Interviewer: The target is ribosomal protein eS24 from a Thermoprotei archaeon: MALNLYNFRRETRGIAMAEAVKTEFKIEILKERDNQLLERKELELIVHHFARGTPRVYDVRQYLASQFKVDINTVYIRKMITEFGVGRSRAEVHIYRSPERARKVEPLHIILKNLPPEERKKKLEELRRSKT

The starting antibody Fv is: VH: QVQLQQPGAELVKPGASVKLSCKASGYTFTNTFMNWVKQRPGQGLEWIGNIFPYNGNTNYNERFKSKATLTVDTSSSTAYMQLSSLTSDDSAVYYCAREVYSEESTFYWGQGTLVTVSA VL: EIVMTQAAPSVPVTPGESVSISCRSSKSLPKILFFDPFYWFLQRPGQSPQLLIYRGSNRYSGVPDRFSGSGSGTAFTLRISRVEAEDVGVYYCLQDHENTYTFGAGTKLELK

A model of the two together, with the target as the first chain:
């Protein structure tokens, strides 16, 4: 519940309906599970993007990192699926205690999906060189 | 090397406004919060608010909502705070402080700007 | 608004003594994800504040191990063992629960 209050406080700073429309999206947390063995939080959430298209994974990732005040390299969007074309998407998110834990536990293909395109290309090139 | 550069002093008249700057270097400006903190002479620290430069979202201490306005210019990596309708109570040192979300959560502080409100 | 109370405005010390500085919050400060939303800062005379303890009890890099933070909920303590002359200054607690920050009024550590 603290995470919901966190989001609500950001919306209440004098934001009128017109200013809320300028915001790319809002986050509603449906479930939170603490996985102590893997040192991560596992979230199910709704991304409300209203009449806008589905936001990019990296944009949601940045917003979540800012909201939780955590290193972006601990936050990973596992999947994000737009529901019924109604301006909202359901997402599964992992948030790790540290970037090192994330690198050890999160599958490489998820890590790559969460990078900006230019960083993803760079990482893929590095991996190709190490295989040769 | 993270650096936050603030002007040393500003002298302003009562009723006027002032726009304080905090120029950042040595890190990615857009993905960390920038905080502003007030300290009157011989007194404690008061948090004014912060801004997330990526999207411009702000959070304010309720006591400062009508006094302070936080903005950013991402092209110059500069955060701004405008103080309006200045009175003698606004005479203080104003710090910017960068929040960092890494393995260690921390704050890096600027040197502060001394604002003096004098007739 | 959460009020942070440092009941002692000053604490006189002799070098070599151990001291504790208390901070109380007006509301319970539950963990956010993995961390307590609580910090300690030191401001030495003529300087900007500097971080000592972050996210509850974690010492920031370069802070001597004679500094330790503890507490949860509404009561928090900074302990300084074997105080040195360089430790004089004003100590502030800070909370960041619900994305709203509040400093305590400060506790001045001064030599007897």
């Amino acid at each position: 519940m603290a995470l919901n209050l966190y989001n609500f406080r950001r919306e209440t700073r004098g934001i009128a309906m017109a200013e809320a429309v300028k915001t790319e999206f809002k986050i509603e947390i449906l479930k939170e599970r603490d996985n102590q063995l893997l040192e991560r939080k596992e979230l199910e959430l709704i991304v409300h993007h209203f009449a806008r298209g589905t936001p990019r994974v990296y944009d949601v990732r940045q917003y979540l990192a800012s909201q939780f005040k955590v290193d972006i390299n601990t936050v990973y969007i596992r999947k994000m699926i737009t529901e019924f074309g109604v301006g909202r998407s359901r997402a599964e998110v992992h948030i790790y205690r540290s970037p090192e834990r994330a690198r050890k536990v999160e599958p490489l293909h998820i890590i790559l999906k969460n990078l900006p395109p230019e960083e993803r290309k760079k990482k893929l090139e590095e991996l190709r060189r190490s295989k040769t | 090397q993270v650096q936050l550069q603030q002007p040393g002093a500003e002298l302003v008249k009562p009723g006027a406004s002032v726009k304080l700057s905090c120029k950042a270097s040595g890190y990615t400006f857009t993905n960390t919060f920038m905080n502003w903190v007030k300290q009157r002479p011989g007194q404690g620290l008061e948090w004014i608010g912060n801004i997330f430069p990526y999207n411009g979202n702000t959070n304010y201490n309720e006591r400062f909502k009508s006094k302070a306005t936080l903005t950013v210019d991402t092209s110059s990596s500069t955060a701004y705070m405008q103080l309006s309708s200045l009175t003698s109570d606004d005479s203080a040192v104003y710090y910017c402080a960068r929040e960092v979300y890494s393995e260690e959560s921390t704050f890096y502080w600027g040197q502060g700007t001394l604002v003096t409100v004098s007739a | 608004e959460i009020v942070m109370t440092q009941a002692a405005p000053s604490v006189p010390v002799t070098p070599g003594e151990s001291v504790s500085i208390s901070c109380r919050s007006s509301k319970s400060l539950p963990k956010i994800l993995f961390f307590d939303p609580f910090y300690w800062f030191l401001q030495r005379p003529g300087q900007s504040p500097q971080l000592l303890i972050y996210r509850g009890s974690n010492r920031y890099s370069g802070v001597p191990d004679r500094f330790s933070g503890s507490g949860s909920g509404t009561a928090f303590t900074l302990r300084i063992s074997r105080v040195e002359a360089e430790d004089v200054g004003v100590y502030y607690c800070l909370q960041d629960h619900e994305n709203t920050y509040t400093f305590g009024a400060g506790t001045k550590l001064e030599l007897k």

Where do they meet?

Designer: All structures and outcomes here are a model's predictions, not laboratory measurements. Numbering is sequential along each chain, and HC and LC mark the antibody's heavy and light chains. HC Phe33 and Phe52 rest against Ser66 in a target helix. Just beyond it, target Lys69 meets HC Tyr101 and LC Arg55, Asn99 and Tyr101. LC Leu33 and Phe34 cover neighbouring strands.

Interviewer: What does HC Asn57 to Lys do in CDR-H2?

Designer: It is predicted to be neutral, so Asn stays. Asn only grazes target Tyr63, and the longer, positive Lys finds no steady partner.

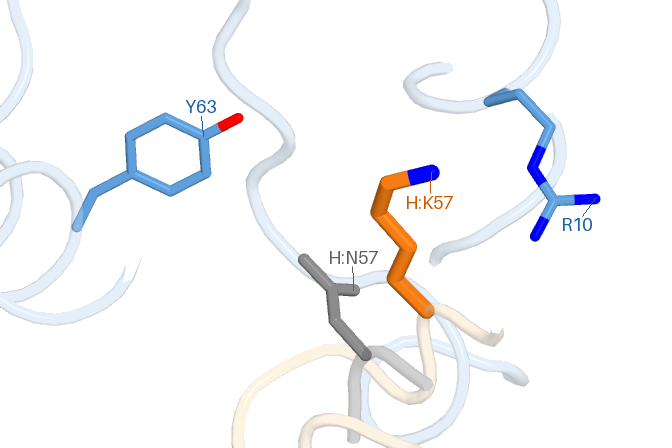
HC Asn57 to Lys, with the old side chain gray, the new one orange, and target Arg10 and Tyr63 blue. These views use one predicted model apiece and draw its polar contacts as dashes; only those that persist from model to model count as bonds in the text.

Interviewer: And HC Tyr101 to Arg, in CDR-H3?

Designer: That ranks lower and is dropped. Tyr lies against target Lys69 and Val70. Arg keeps the Lys69 contact and hydrogen-bonds to the backbone of target Phe68 and Lys69, but leaves Val70 as the pose shifts. Those bonds may not compensate for losing the ring's packing.

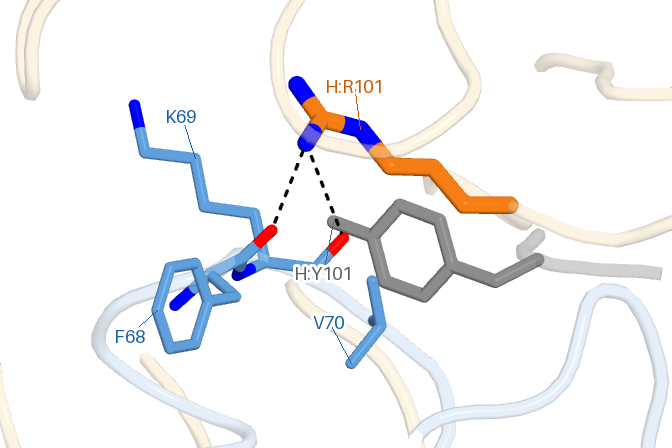
HC Tyr101 to Arg beside target Phe68, Lys69 and Val70, with the old binder overlaid on the new pose.

Interviewer: What about HC Asn55 to Met, in CDR-H2?

Designer: The ranking hardly moves, and Asn remains. Met trades a faint contact with target Tyr63 for hydrophobic packing against target Phe25, without evident benefit.

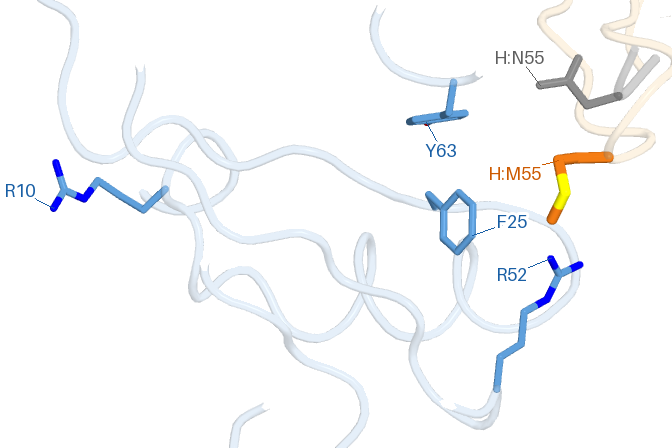
HC Asn55 to Met, with target Phe25 and Tyr63.

Interviewer: How does HC Asn57 to Asp fare?

Designer: It ranks higher and enters the parent sequence. Asp adds negative charge at nearly the same size. The pose shifts, but Asp has no steady target contact at this stage, so the contacts leave the gain unexplained.

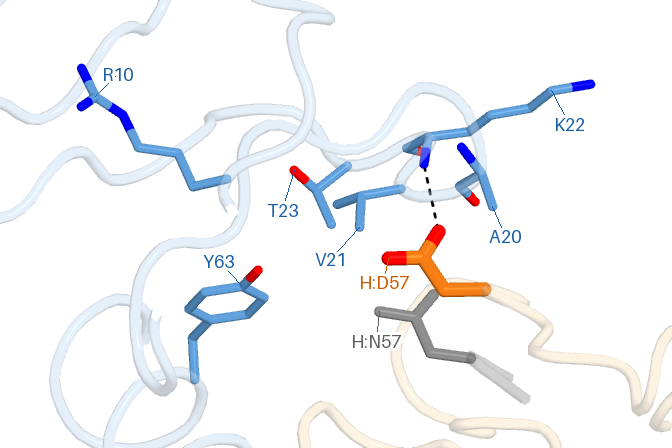
HC Asn57 to Asp, with target Arg10, Lys22 and Tyr63.

Interviewer: And HC Phe52 to Tyr, in the same loop?

Designer: Neutral by prediction, so it is set aside. The ring still meets target Ser66, now hydrogen-bonding to it and also reaching target Tyr63. Extra contacts need not raise the ranking.

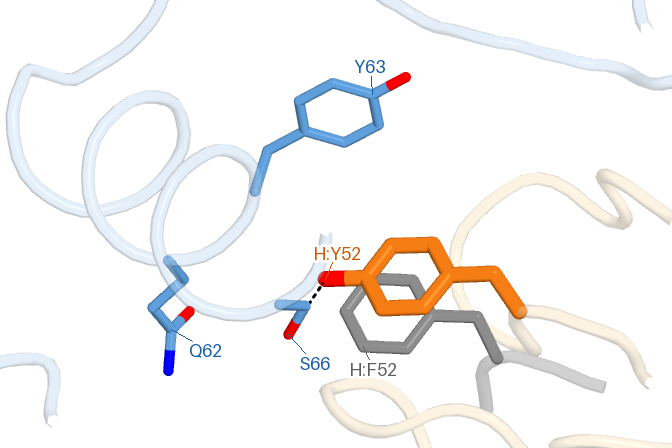
HC Phe52 to Tyr, with target Gln62, Tyr63 and Ser66.

Interviewer: This round pairs HC Asp57 to Tyr with LC Arg55 to Glu, in CDR-L2. What happens?

Designer: The pair is far less likely to bind, by the model, and is discarded. LC Arg55 in the parent sequence hydrogen-bonds to the backbone of target Phe68 and Lys69, and Glu cannot donate such bonds. However, the variant has no reliable placement on the target, and neither substitution can be blamed alone.

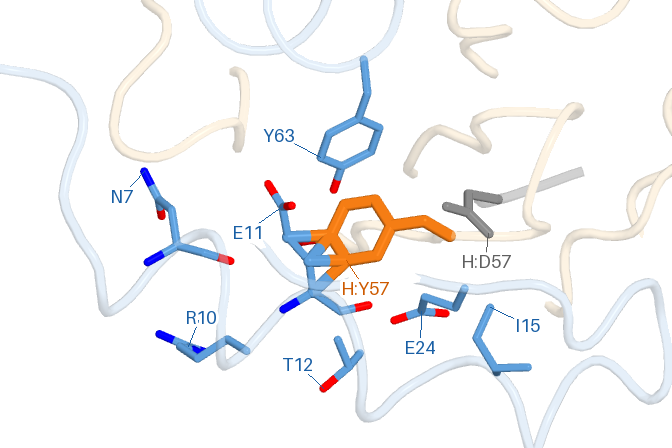
HC Asp57 to Tyr, with target Arg10, Glu24 and Tyr63.

Interviewer: What about LC Ile32 to Leu, in CDR-L1?

Designer: This is predicted to be beneficial and carries forward. Both side chains sit against target Phe68, so Leu's different branching may simply fit better. The pose shifts, and the gain comes despite LC Arg55 losing its bond to the target Lys69 backbone.

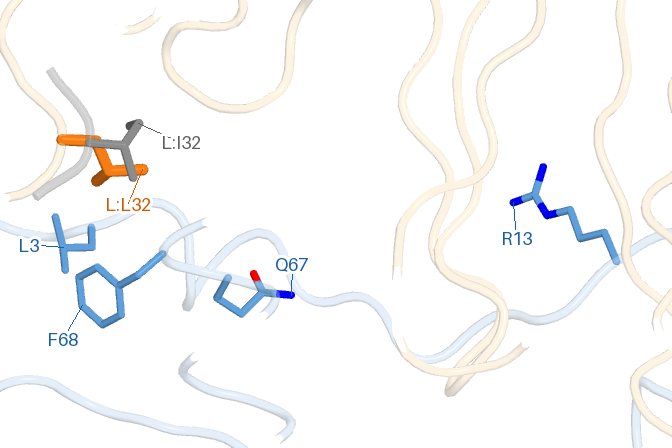
LC Ile32 to Leu, with target Gln67 and Phe68.

Interviewer: And nearby, LC Phe35 to Tyr?

Designer: It ranks lower, so Phe stays. Phe brushes target Arg97, whereas Tyr holds no steady contact. The added hydroxyl may be awkward to accommodate, though these contacts say little.

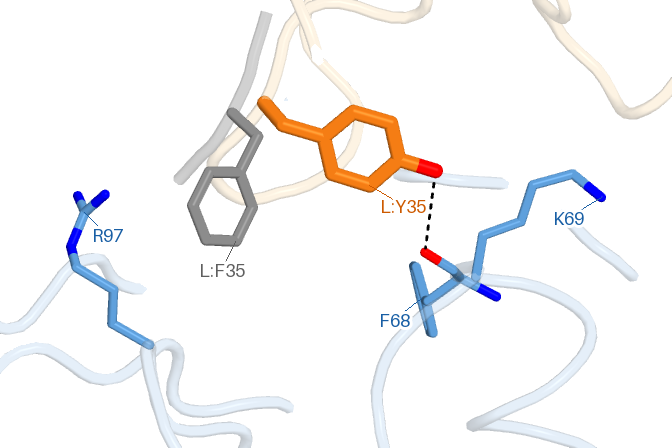
LC Phe35 to Tyr, with target Phe68, Lys69 and Arg97.

Interviewer: What does HC Tyr101 to Gly do?

Designer: It is predicted to be deleterious and is rejected. Tyr now packs against target Ser66, Lys69 and Val70, while Gly only skims the surface. Together with the Arg result, this suggests the ring's broad face matters.

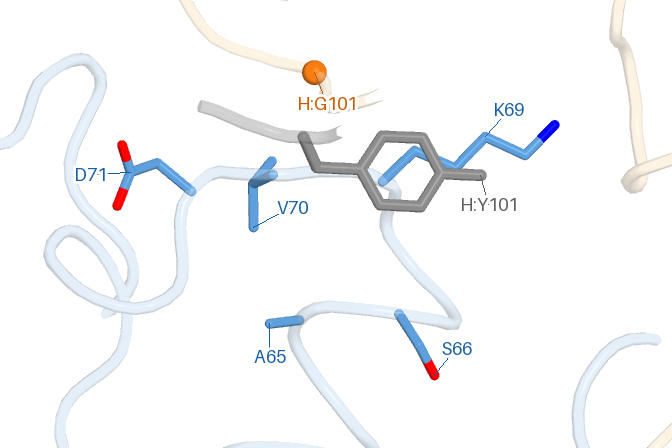
HC Tyr101 to Gly, with target Ser66, Lys69, Val70 and Asp71.

Interviewer: And next door, HC Ser102 to Gly?

Designer: That ranks about level, leaving the parent sequence unchanged. Either residue scarcely reaches target Asp71, so the hydroxyl seems to contribute little.

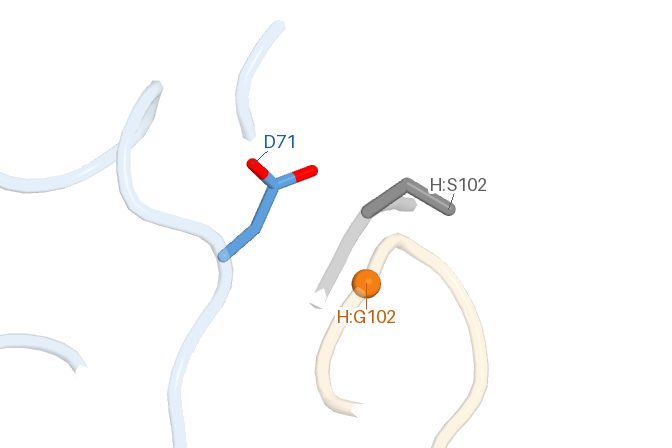
HC Ser102 to Gly, with target Asp71.

Interviewer: This round combines HC Phe33 to Gln, in CDR-H1, with LC Leu33 to Tyr, in CDR-L1. How does it fare?

Designer: It ranks far lower, and neither is kept. HC Phe33 lightly touches target Ser66 and Gln67, while Gln grazes target Lys69. LC Tyr33 retains Leu's contacts with target Lys41, Phe68 and Ile95. Elsewhere, HC Glu99 loses a salt bridge to target Lys69, and LC Leu32 leaves target Phe68. That rearrangement may explain the drop, but either substitution could cause it.

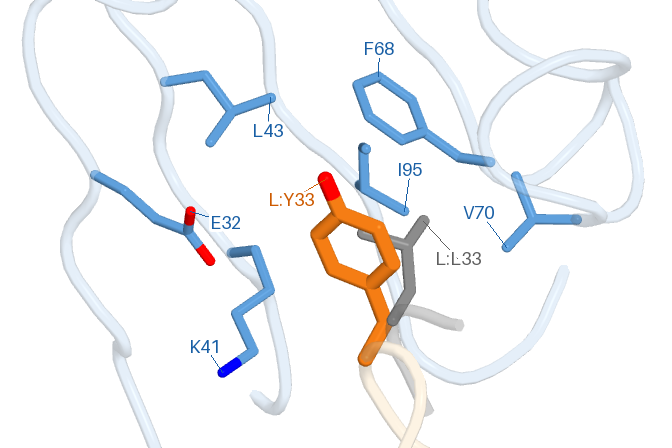
LC Leu33 to Tyr, with target Lys41, Phe68 and Ile95.

Interviewer: What about HC Phe52 to Tyr on the current parent sequence?

Designer: Again the prediction is neutral, and Phe remains. Both rings now contact target Tyr63 and Ser66.

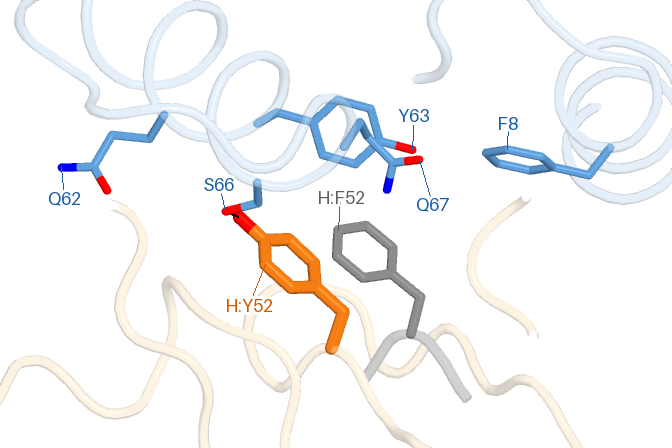
HC Phe52 to Tyr, with target Tyr63, Ser66 and Gln67.

Interviewer: And HC Glu103 to Tyr, in CDR-H3?

Designer: It ranks much the same and is not adopted. Tyr removes a negative charge near target Glu100 and preserves the backbone hydrogen bond to target Asp71. Any repulsion there seems to cost little.

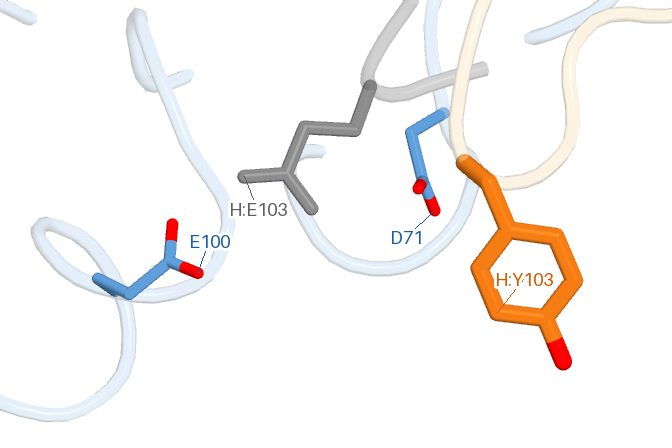
HC Glu103 to Tyr, with target Asp71 and Glu100.

Interviewer: How about HC Glu103 to Asn?

Designer: That too is predicted to be neutral, so Glu stays. The bond to target Asp71 survives again, and since it uses the antibody's backbone, the side chain plausibly matters little.

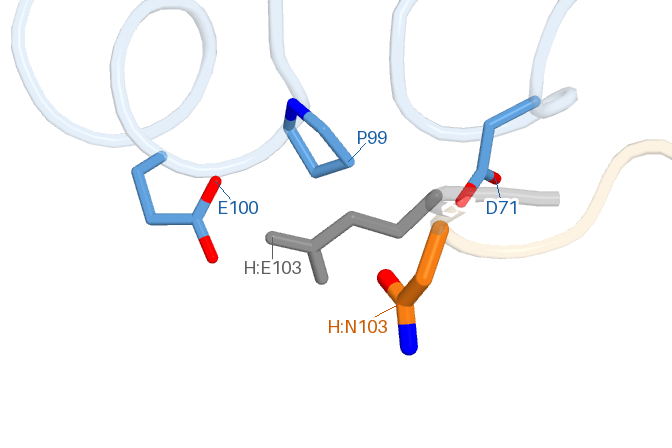
HC Glu103 to Asn, with target Asp71, Pro99 and Glu100.

Interviewer: What happens when HC Phe52 to Tyr comes with LC Leu29 to Ile, in CDR-L1?

Designer: The pair ranks higher, and both are kept. HC Tyr52 retains its contacts with target Tyr63 and Ser66, while neither Leu nor Ile at LC 29 steadily touches the target. As the pose shifts, HC Asn31 meets target Gln62, HC Phe33 settles against target Ser66, and HC Tyr54 hydrogen-bonds to target Asp59. Since HC Tyr52 alone is neutral, LC Ile29 probably contributes indirectly, perhaps by shaping its loop. Whether it needs HC Tyr52 is unknown.

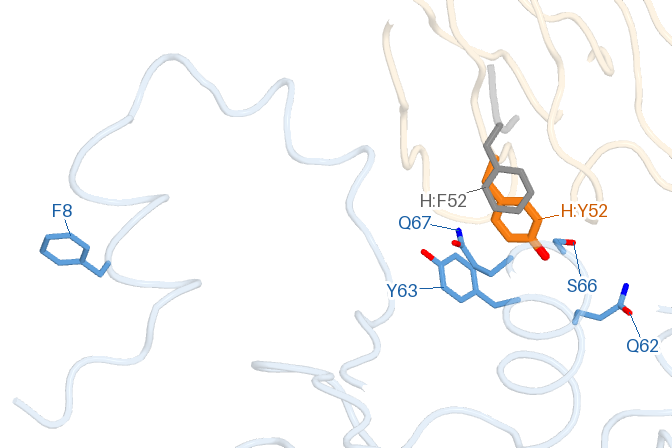
HC Phe52 to Tyr, with target Gln62, Tyr63 and Ser66.

Interviewer: Which design is best overall?

Designer: That one, which ranks far above the start and has a confidently predicted interface. It carries HC Tyr52 and Asp57 with LC Ile29 and Leu32: VH: QVQLQQPGAELVKPGASVKLSCKASGYTFTNTFMNWVKQRPGQGLEWIGNIYPYNGDTNYNERFKSKATLTVDTSSSTAYMQLSSLTSDDSAVYYCAREVYSEESTFYWGQGTLVTVSA VL: EIVMTQAAPSVPVTPGESVSISCRSSKSIPKLLFFDPFYWFLQRPGQSPQLLIYRGSNRYSGVPDRFSGSGSGTAFTLRISRVEAEDVGVYYCLQDHENTYTFGAGTKLELK

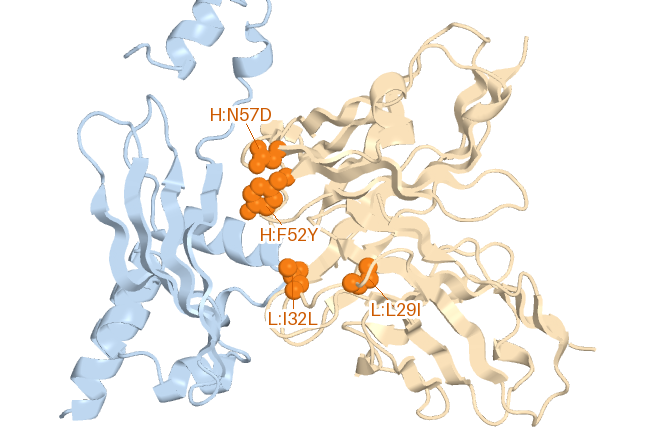
The final complex, with the target pale blue, the binder pale orange, and substituted side chains as orange spheres.

Interviewer: So what does this target want from a binder?

Designer: The predictions favor surrounding target Lys69 with aromatic and polar partners. Both chains' Tyr101 pack against it and hydrogen-bond to it, LC Asp96 supplies a salt bridge, LC Asn99 adds a hydrogen bond, and LC Arg55 holds its backbone.

Along the target helix, they favor aromatic rings at HC 33, 52 and 54, plus Asp at HC 57, which ends up hydrogen-bonded to target Tyr63. In CDR-L1 they favor hydrophobic side chains: LC Leu32 and Leu33 against target Phe68, LC Phe34 across the strands, and LC Phe35 against target Arg97.

HC 55, 102 and 103 tolerate the substitutions tried. The predictions argue against Arg or Gly at HC 101 and Tyr at LC 35, and most strongly against two pairs: HC Tyr57 with LC Glu55, and HC Gln33 with LC Tyr33.